# Nanobody mutations against a bacterial VOC domain-containing protein

The surface covered by the nanobody on this bacterial VOC domain-containing protein spanned several strands, a helix and neighboring loops, mixing aromatic and aliphatic side chains with charged ones. All structures and binding effects described here were computed, and none was measured.

Target sequence: MLDYADATDFRRQHYAFLVSESEFDAALSRIKTAGIAFYADFNRAGRGQINHLYGGRGLYFDDPDGHLLEIITRPYGPTPERWTETPS

Starting nanobody sequence: QVQLQESGGGLVAAGGSLRLSCAASGNTSHLNYVGWYRQAPGKERELVASIYNHILFRYADSVKGRFTISRDNAKNTVYLAMASLKPEDTAVYYCAAARNIGGLHPGDPGRHLDYWGQGTQVTVSS

The predicted pose of the binder on its target:
């Protein structure tokens, strides 16, 4: 059983996006409509759940290439005022 | 490689509408990011609208509610519907795409994107 075709060239990455609350709602709706699994944390625990870390909302899902994508509505850690005011 | 070709630009009166098209050809598999950027004379290139993985849609605040990005995978074509155009929208509009967008931040001019079109001029008269 062949599991990999060219695994030595494949690198999985994690990408995080700071989004507005309305962008989060729209993306979550699309994720659900498309039947894409999403998770509450980096280790893919909490399937079908979002998190509320740092006073916002967050979720993780895999893209078609196996990269772990994350969208959040508030920055992690102490929030830089300039970052939270940057248009998206 | 991937080739991107924009069309649909032109001169339009303020309040008018245009629809830009971006046709992708070549090895188009796994283009997870597609977007429209614009650059006015003497200004930095800025994001107008983008789609990542058919899930994350983003718009510049200056165009929100007036512009709509969409993608037709069967035609390998990305569209930008522009309504209620203003003189401030005058710019060269570029289509861009990438397989991997590498942690983009708001306001990123797209320097990391793999593929770019040649641009199409949009001119909005007052």
């Amino acid at each position: 059983m062949l599991d990999y075709a060219d695994a030595t060239d494949f690198r999985r990455q994690h990408y995080a996006f700071l989004v507005s609350e309305s962008e989060f709602d729209a993306a979550l709706s699309r994720i659900k409509t498309a039947g894409i699994a999403f998770y509450a944390d980096f280790n893919r625990a909490g399937r079908g759940q979002i998190n509320h870390l740092y006073g916002g909302r967050g979720l993780y899902f895999d893209d078609p290439d196996g990269h772990l994508l994350e969208i959040i509505t508030r920055p992690y850690g102490p929030t830089p005022e300039r970052w939270t005011e940057t248009p998206s | 490689q991937v080739q991107l070709q924009e069309s649909g630009g032109g001169l339009v009166a303020a309040g008018g509408s245009l629809r830009l098209s971006c046709a992708a050809s070549g090895n188009t598999s796994h283009l997870n990011y597609v977007g429209w950027y614009r650059q006015a004379p003497g200004k930095e290139r800025e994001l107008v609208a983008s789609i990542y993985n058919h899930i994350l849609f983003r718009y510049a605040d200056s165009v929100k509610g007036r512009f709509t990005i969409s993608r037709d995978n069967a035609k390998n074509t990305v569209y930008l519907a522009m309504a209620s155009l203003k003189p401030e929208d005058t710019a060269v509009y570029y289509c861009a795409a990438a397989r991997n967008i590498g942690g983009l931040h708001p306001g990123d001019p797209g320097r990391h994107l793999d593929y770019w079109g040649q641009g199409t001029q949009v001119t909005v008269s007052s």

Residues are numbered sequentially along each chain, without an antibody numbering scheme. Each mutant was built on and compared with the template, meaning the best design up to that point. The first template was the starting nanobody, which had no reliable binding pose.

## 1. H30R

H30R in CDR1 was predicted to leave binding about the same. Arginine formed a salt bridge with D65 in a target loop, but this charge pairing brought no overall gain, and the mutation was not kept.

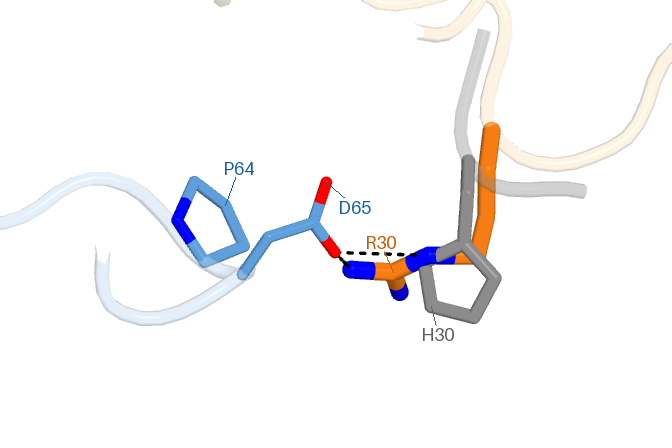
H30R beside target P64 and D65, with the old side chain gray, the new one orange and target residues blue. The close-ups each come from a single predicted structure, whose polar contacts are dashed; only those that persist from model to model count as bonds in the text.

## 2. N32S

The calculation was indifferent to N32S, also in CDR1. Neither asparagine nor the shorter serine gave a dependable pose, so there were no contacts to compare. The template stayed as it was.

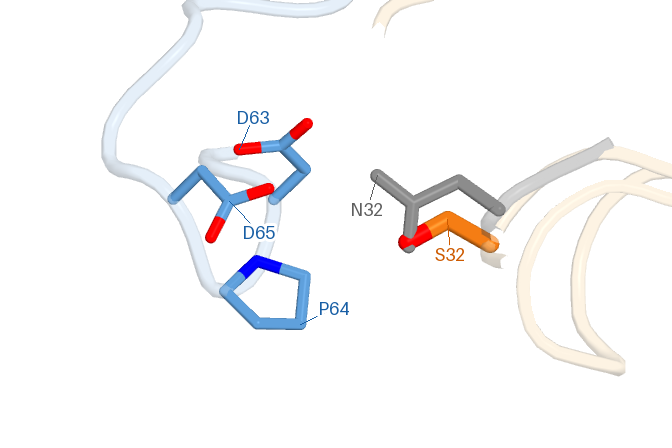
N32S with target D63, P64 and D65.

## 3. Y52I

Y52I in CDR2 made no appreciable difference to predicted binding and was set aside. With the pose uncertain both before and after, this swap of an aromatic ring for a branched aliphatic group revealed little about the position.

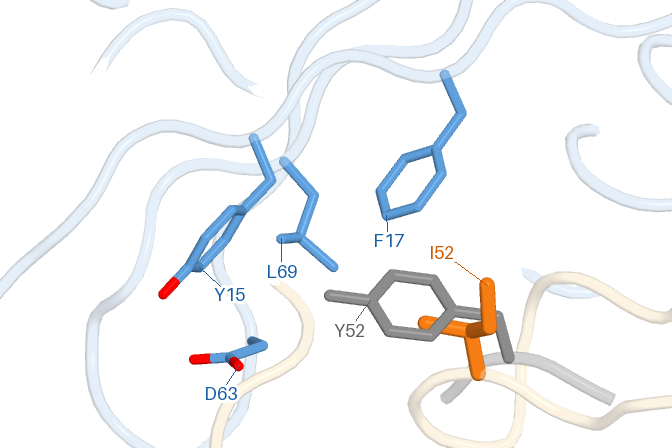
Y52I with target Y15, F17, D63 and L69.

## 4. G102I

G102I in CDR3 was neither favored nor disfavored by the calculation. Adding hydrophobic bulk in place of a flexible glycine left the nanobody's placement unresolved, and glycine was retained.

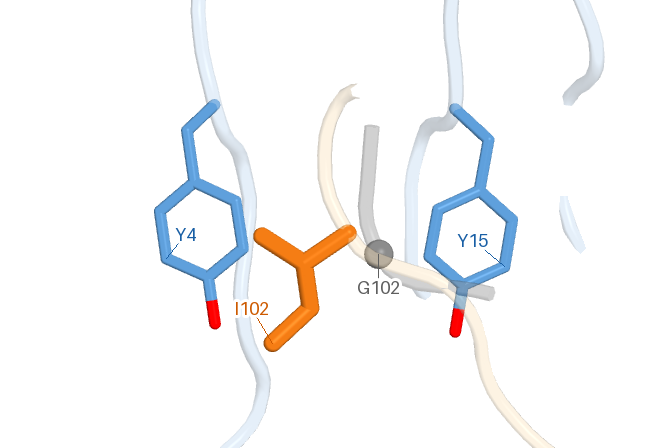
G102I with target Y4 and Y15.

## 5. Y59F

Y59F, on the CDR2 side of the nanobody, was predicted to improve binding and became the template. A credible pose emerged, in which the F59 backbone hydrogen-bonded to E23 on the target helix. Tyrosine has the same backbone, so that bond did not explain why removing the hydroxyl helped.

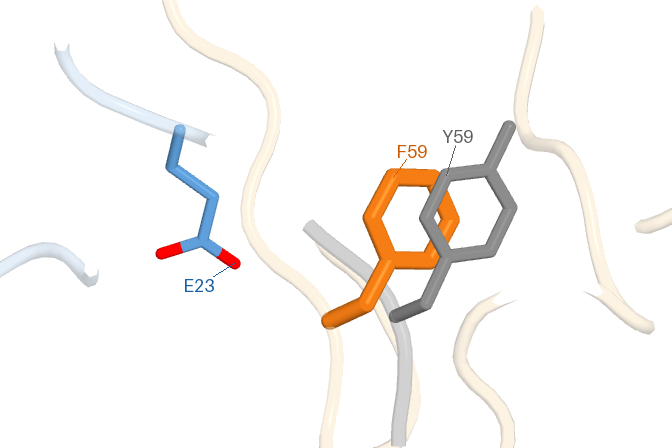
Y59F with target E23.

## 6. Y52H and L56A

Together, Y52H and L56A in CDR2 were strongly disfavored by the calculation. In the template, Y52 lay against target Y15, F17, D63 and L69 and hydrogen-bonded to D63, while L56 rested on target F17 and I71. The discarded mutant had no reliable pose. Shrinking both side chains probably left this largely hydrophobic patch poorly covered.

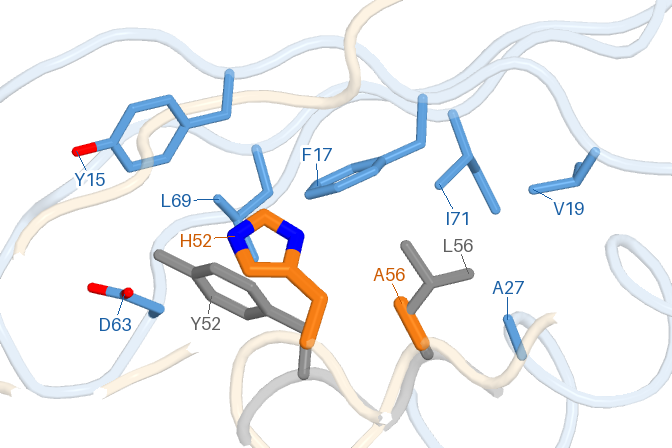
Y52H and L56A laid onto the earlier pose, with target residues including F17, D63, L69 and I71.

## 7. Y52H

On its own, Y52H was predicted to impair binding and was dropped. The pose again became uncertain, perhaps because histidine was too short to reach target D63 while covering F17 and L69. The loss was milder than in the double mutant, suggesting that L56A had added to the damage.

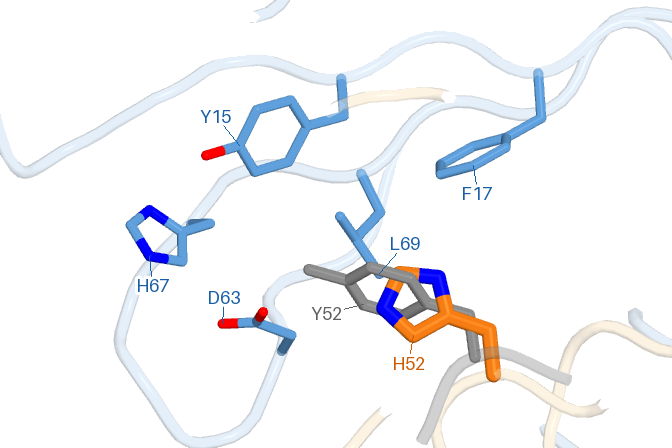
Y52H with target Y15, F17, D63, H67 and L69.

## 8. I55W

I55W in CDR2 was predicted to impair binding severely. Isoleucine had nestled among target R30, I31, I36 and F61, with its backbone hydrogen-bonded to R30. Tryptophan gave no trustworthy pose, most likely because its rigid double ring was too large for that space, and I55 stayed.

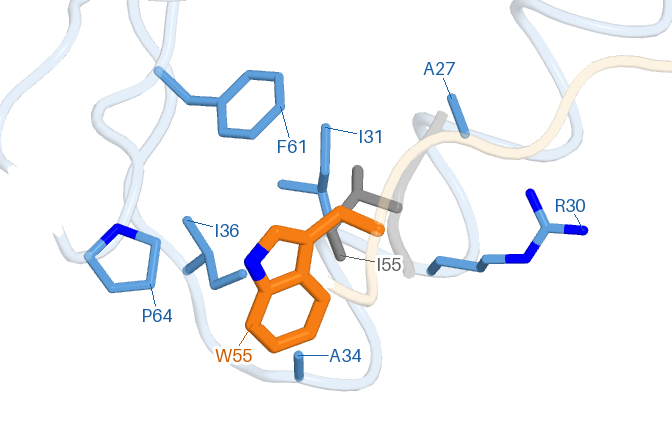
I55W with target residues including R30, I31, I36 and F61.

## 9. H30Y

The calculation disfavored H30Y in CDR1, so it was not adopted. Histidine had both leaned on and hydrogen-bonded to target D65, whereas the tyrosine mutant lacked a settled pose. Tyrosine can also donate a hydrogen bond, but its longer, rigid side chain may have placed the donor badly.

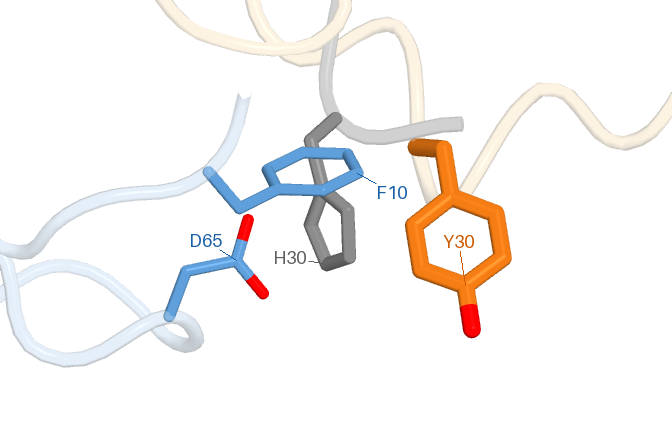
H30Y with target F10 and D65.

## 10. N32P

Predicted binding was essentially unchanged by N32P, and the template stood. The hydrogen bond from N32 to target D65 gave way to a glancing proline contact, and the pose shifted. That bond therefore appeared dispensable, at least when the nanobody could reposition.

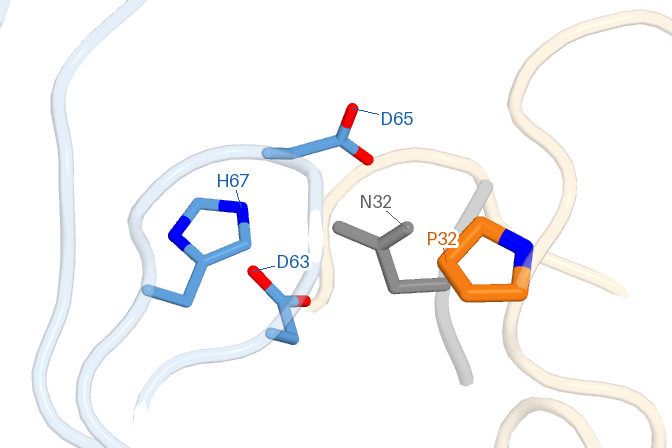
N32P with target D63, D65 and H67.

## 11. Y52F

Y52F was heavily disfavored by the calculation and was rejected. Phenylalanine preserved the ring that had covered target Y15, F17 and L69, but lacked the hydroxyl for bonding to D63, and no reliable pose remained. Alongside Y52H, this suggested that the posed template needed both tyrosine's reach and its hydroxyl. Y52I had been tried when there was no defined pose to lose.

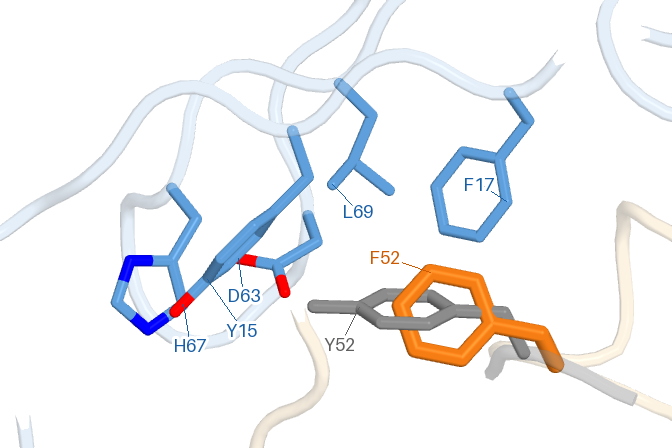
Y52F with target Y15, F17, D63, H67 and L69.

## 12. L56R

A large impairment of binding was predicted for L56R, which was not kept. Leucine's contacts with target F17 and I71 gave way to an undefined pose. A long, charged side chain probably suited this nonpolar site poorly, consistent with the apparent cost of trimming it to alanine.

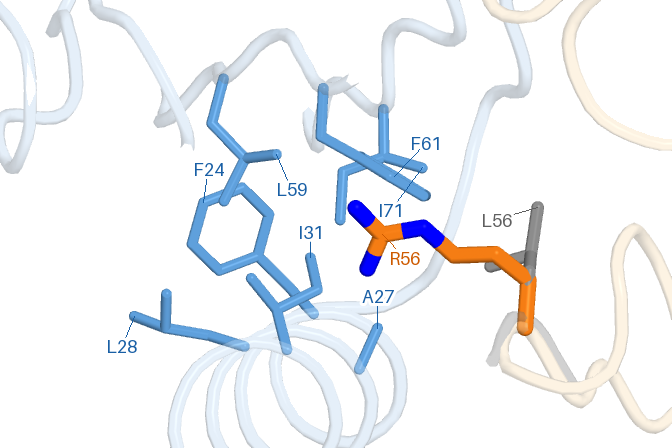
L56R laid onto the earlier pose, with target residues including I31, F61 and I71.

## 13. N100L and L104I

The CDR3 pair N100L and L104I was predicted to impair binding sharply and was discarded. N100 had hydrogen-bonded to target Y15, while L104 only grazed target A16, F17, L18 and W83. The mutant could not be placed with confidence. Losing the polar amide or adding a branch near the loop backbone could have been responsible, as neither mutation was tested alone.

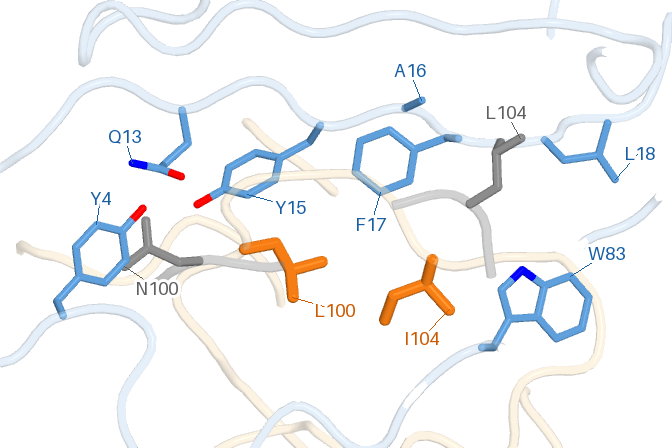
N100L and L104I laid onto the earlier pose, with target residues including Y15, A16, F17, L18 and W83.

## 14. H105G and R111D

The calculation favored H105G with R111D, and both CDR3 mutations entered the template. H105 had only brushed target W83, and G105 made no persistent contact, nor did either residue at position 111. The contacts thus offered no explanation. Greater loop flexibility or a more negative charge may have helped, but the two could not be separated.

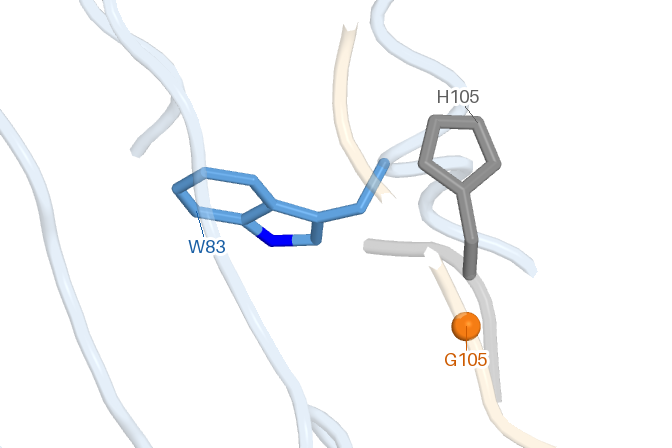
H105G with target W83.

## 15. L104D

L104D in CDR3 was predicted to improve binding greatly and was carried forward. Where leucine had made only slight contact with target A16, the backbone of D104 hydrogen-bonded to the backbone of that strand residue. Nanobody P106 also gained contact with target Y76. Since the new bond did not involve the carboxylate, the short, polar aspartate may have acted indirectly, letting the loop settle against the strand.

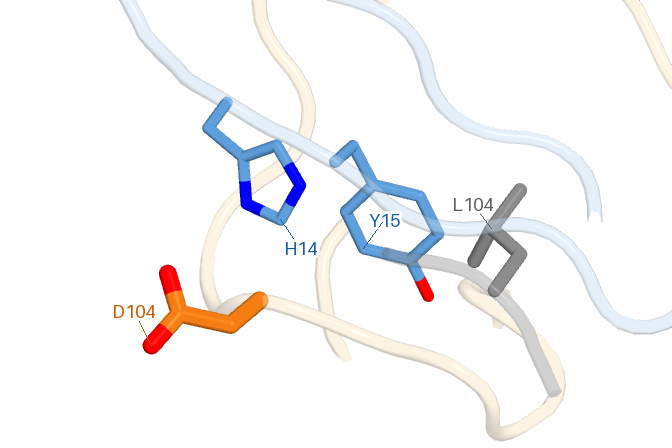
L104D with target H14 and Y15, the old binder laid onto the new pose.

## 16. N32K and G103S

Combining N32K in CDR1 with G103S in CDR3 was strongly disfavored by the calculation, and neither was kept. Lysine lay against target D63 and D65, replacing asparagine's hydrogen bond to D65 with a salt bridge, but nanobody H30 lost its own bond and packing there. S103 skimmed target Q13 as well as the H14 and Y15 that glycine had brushed. Lysine may have displaced H30, or serine may have strained CDR3.

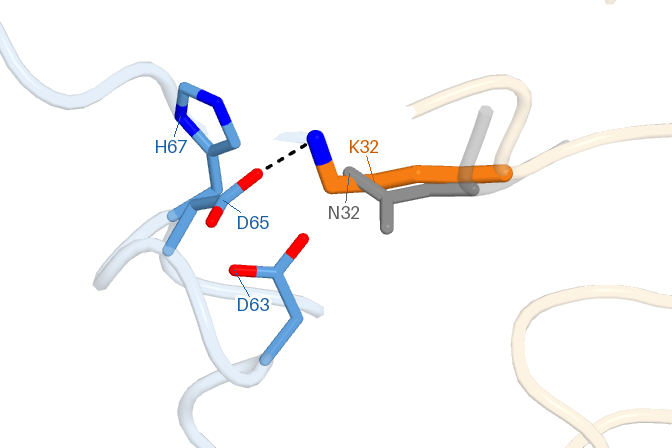
N32K with target D63, D65 and H67.

## 17. P106G and P109Y

P106G and P109Y in CDR3 were together predicted to impair binding, leaving the template in place. P106 had sat against target A16, I72 and Y76, and P109 against Y15, but neither replacement held a steady contact. Nanobody G107 also lost its backbone hydrogen bond to target Y15. That tyrosine gained packing from nanobody Y52 and hydrogen bonds from N100 and the I101 backbone, evidently without making up the loss. The prolines probably supplied loop shape as well as contact surface, though their separate roles were not resolved.

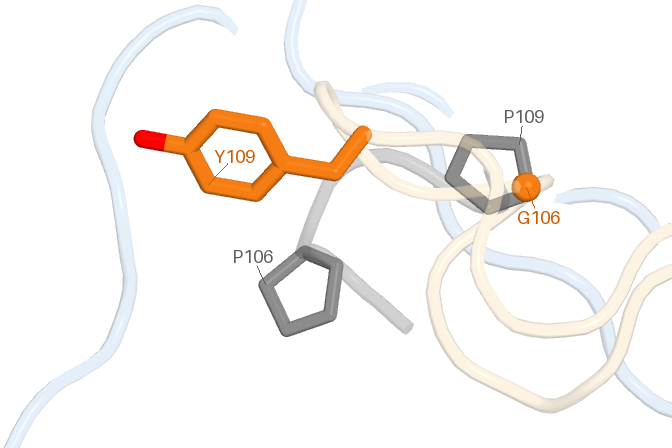
P106G and P109Y, the old binder laid onto the new pose, with no target residue near enough to draw.

## The resulting design and what the target wants

The best design was mutant 15, carrying Y59F, L104D, H105G and R111D. It was predicted to bind far better than the starting nanobody, with moderate confidence in the modelled interface.

Final nanobody sequence: QVQLQESGGGLVAAGGSLRLSCAASGNTSHLNYVGWYRQAPGKERELVASIYNHILFRFADSVKGRFTISRDNAKNTVYLAMASLKPEDTAVYYCAAARNIGGDGPGDPGDHLDYWGQGTQVTVSS

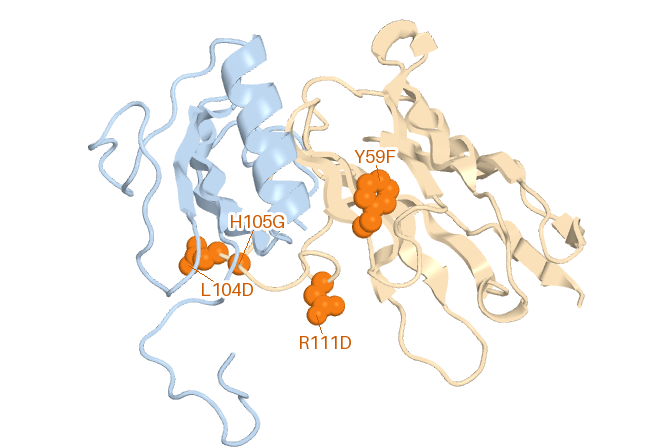
The whole final complex, with the target pale blue, the nanobody pale orange and side chains that differ from the start as orange spheres.

The predictions favored a closely fitted CDR2 over the target's hydrophobic patch. That meant tyrosine at nanobody position 52 to cover target F17 and L69 and bond to D63, isoleucine at 55 among target R30, I31, I36 and F61, and leucine at 56 against target F17 and I71. Phenylalanine was preferred to tyrosine at 59. In the final model, nanobody Y33, R58 and I101 also converged on target F17.

In CDR3, the calculation favored aspartate at 104, whose backbone paired with target A16, and G105 and D111 in combination. It also supported keeping prolines 106 and 109 and, tentatively, N100, which finally hydrogen-bonded to target H67. In CDR1, histidine at 30 suited target D65, while position 32 tolerated losing its bond there.

The predictions argued against removing the hydroxyl or shortening the side chain at 52, adding bulk at 55, placing a positive charge at 56, or using tyrosine at 30. Neither mutant that formed a salt bridge with target D65 was favored, so shape and hydrogen-bond geometry appeared to be better guides on this surface than charge pairing alone.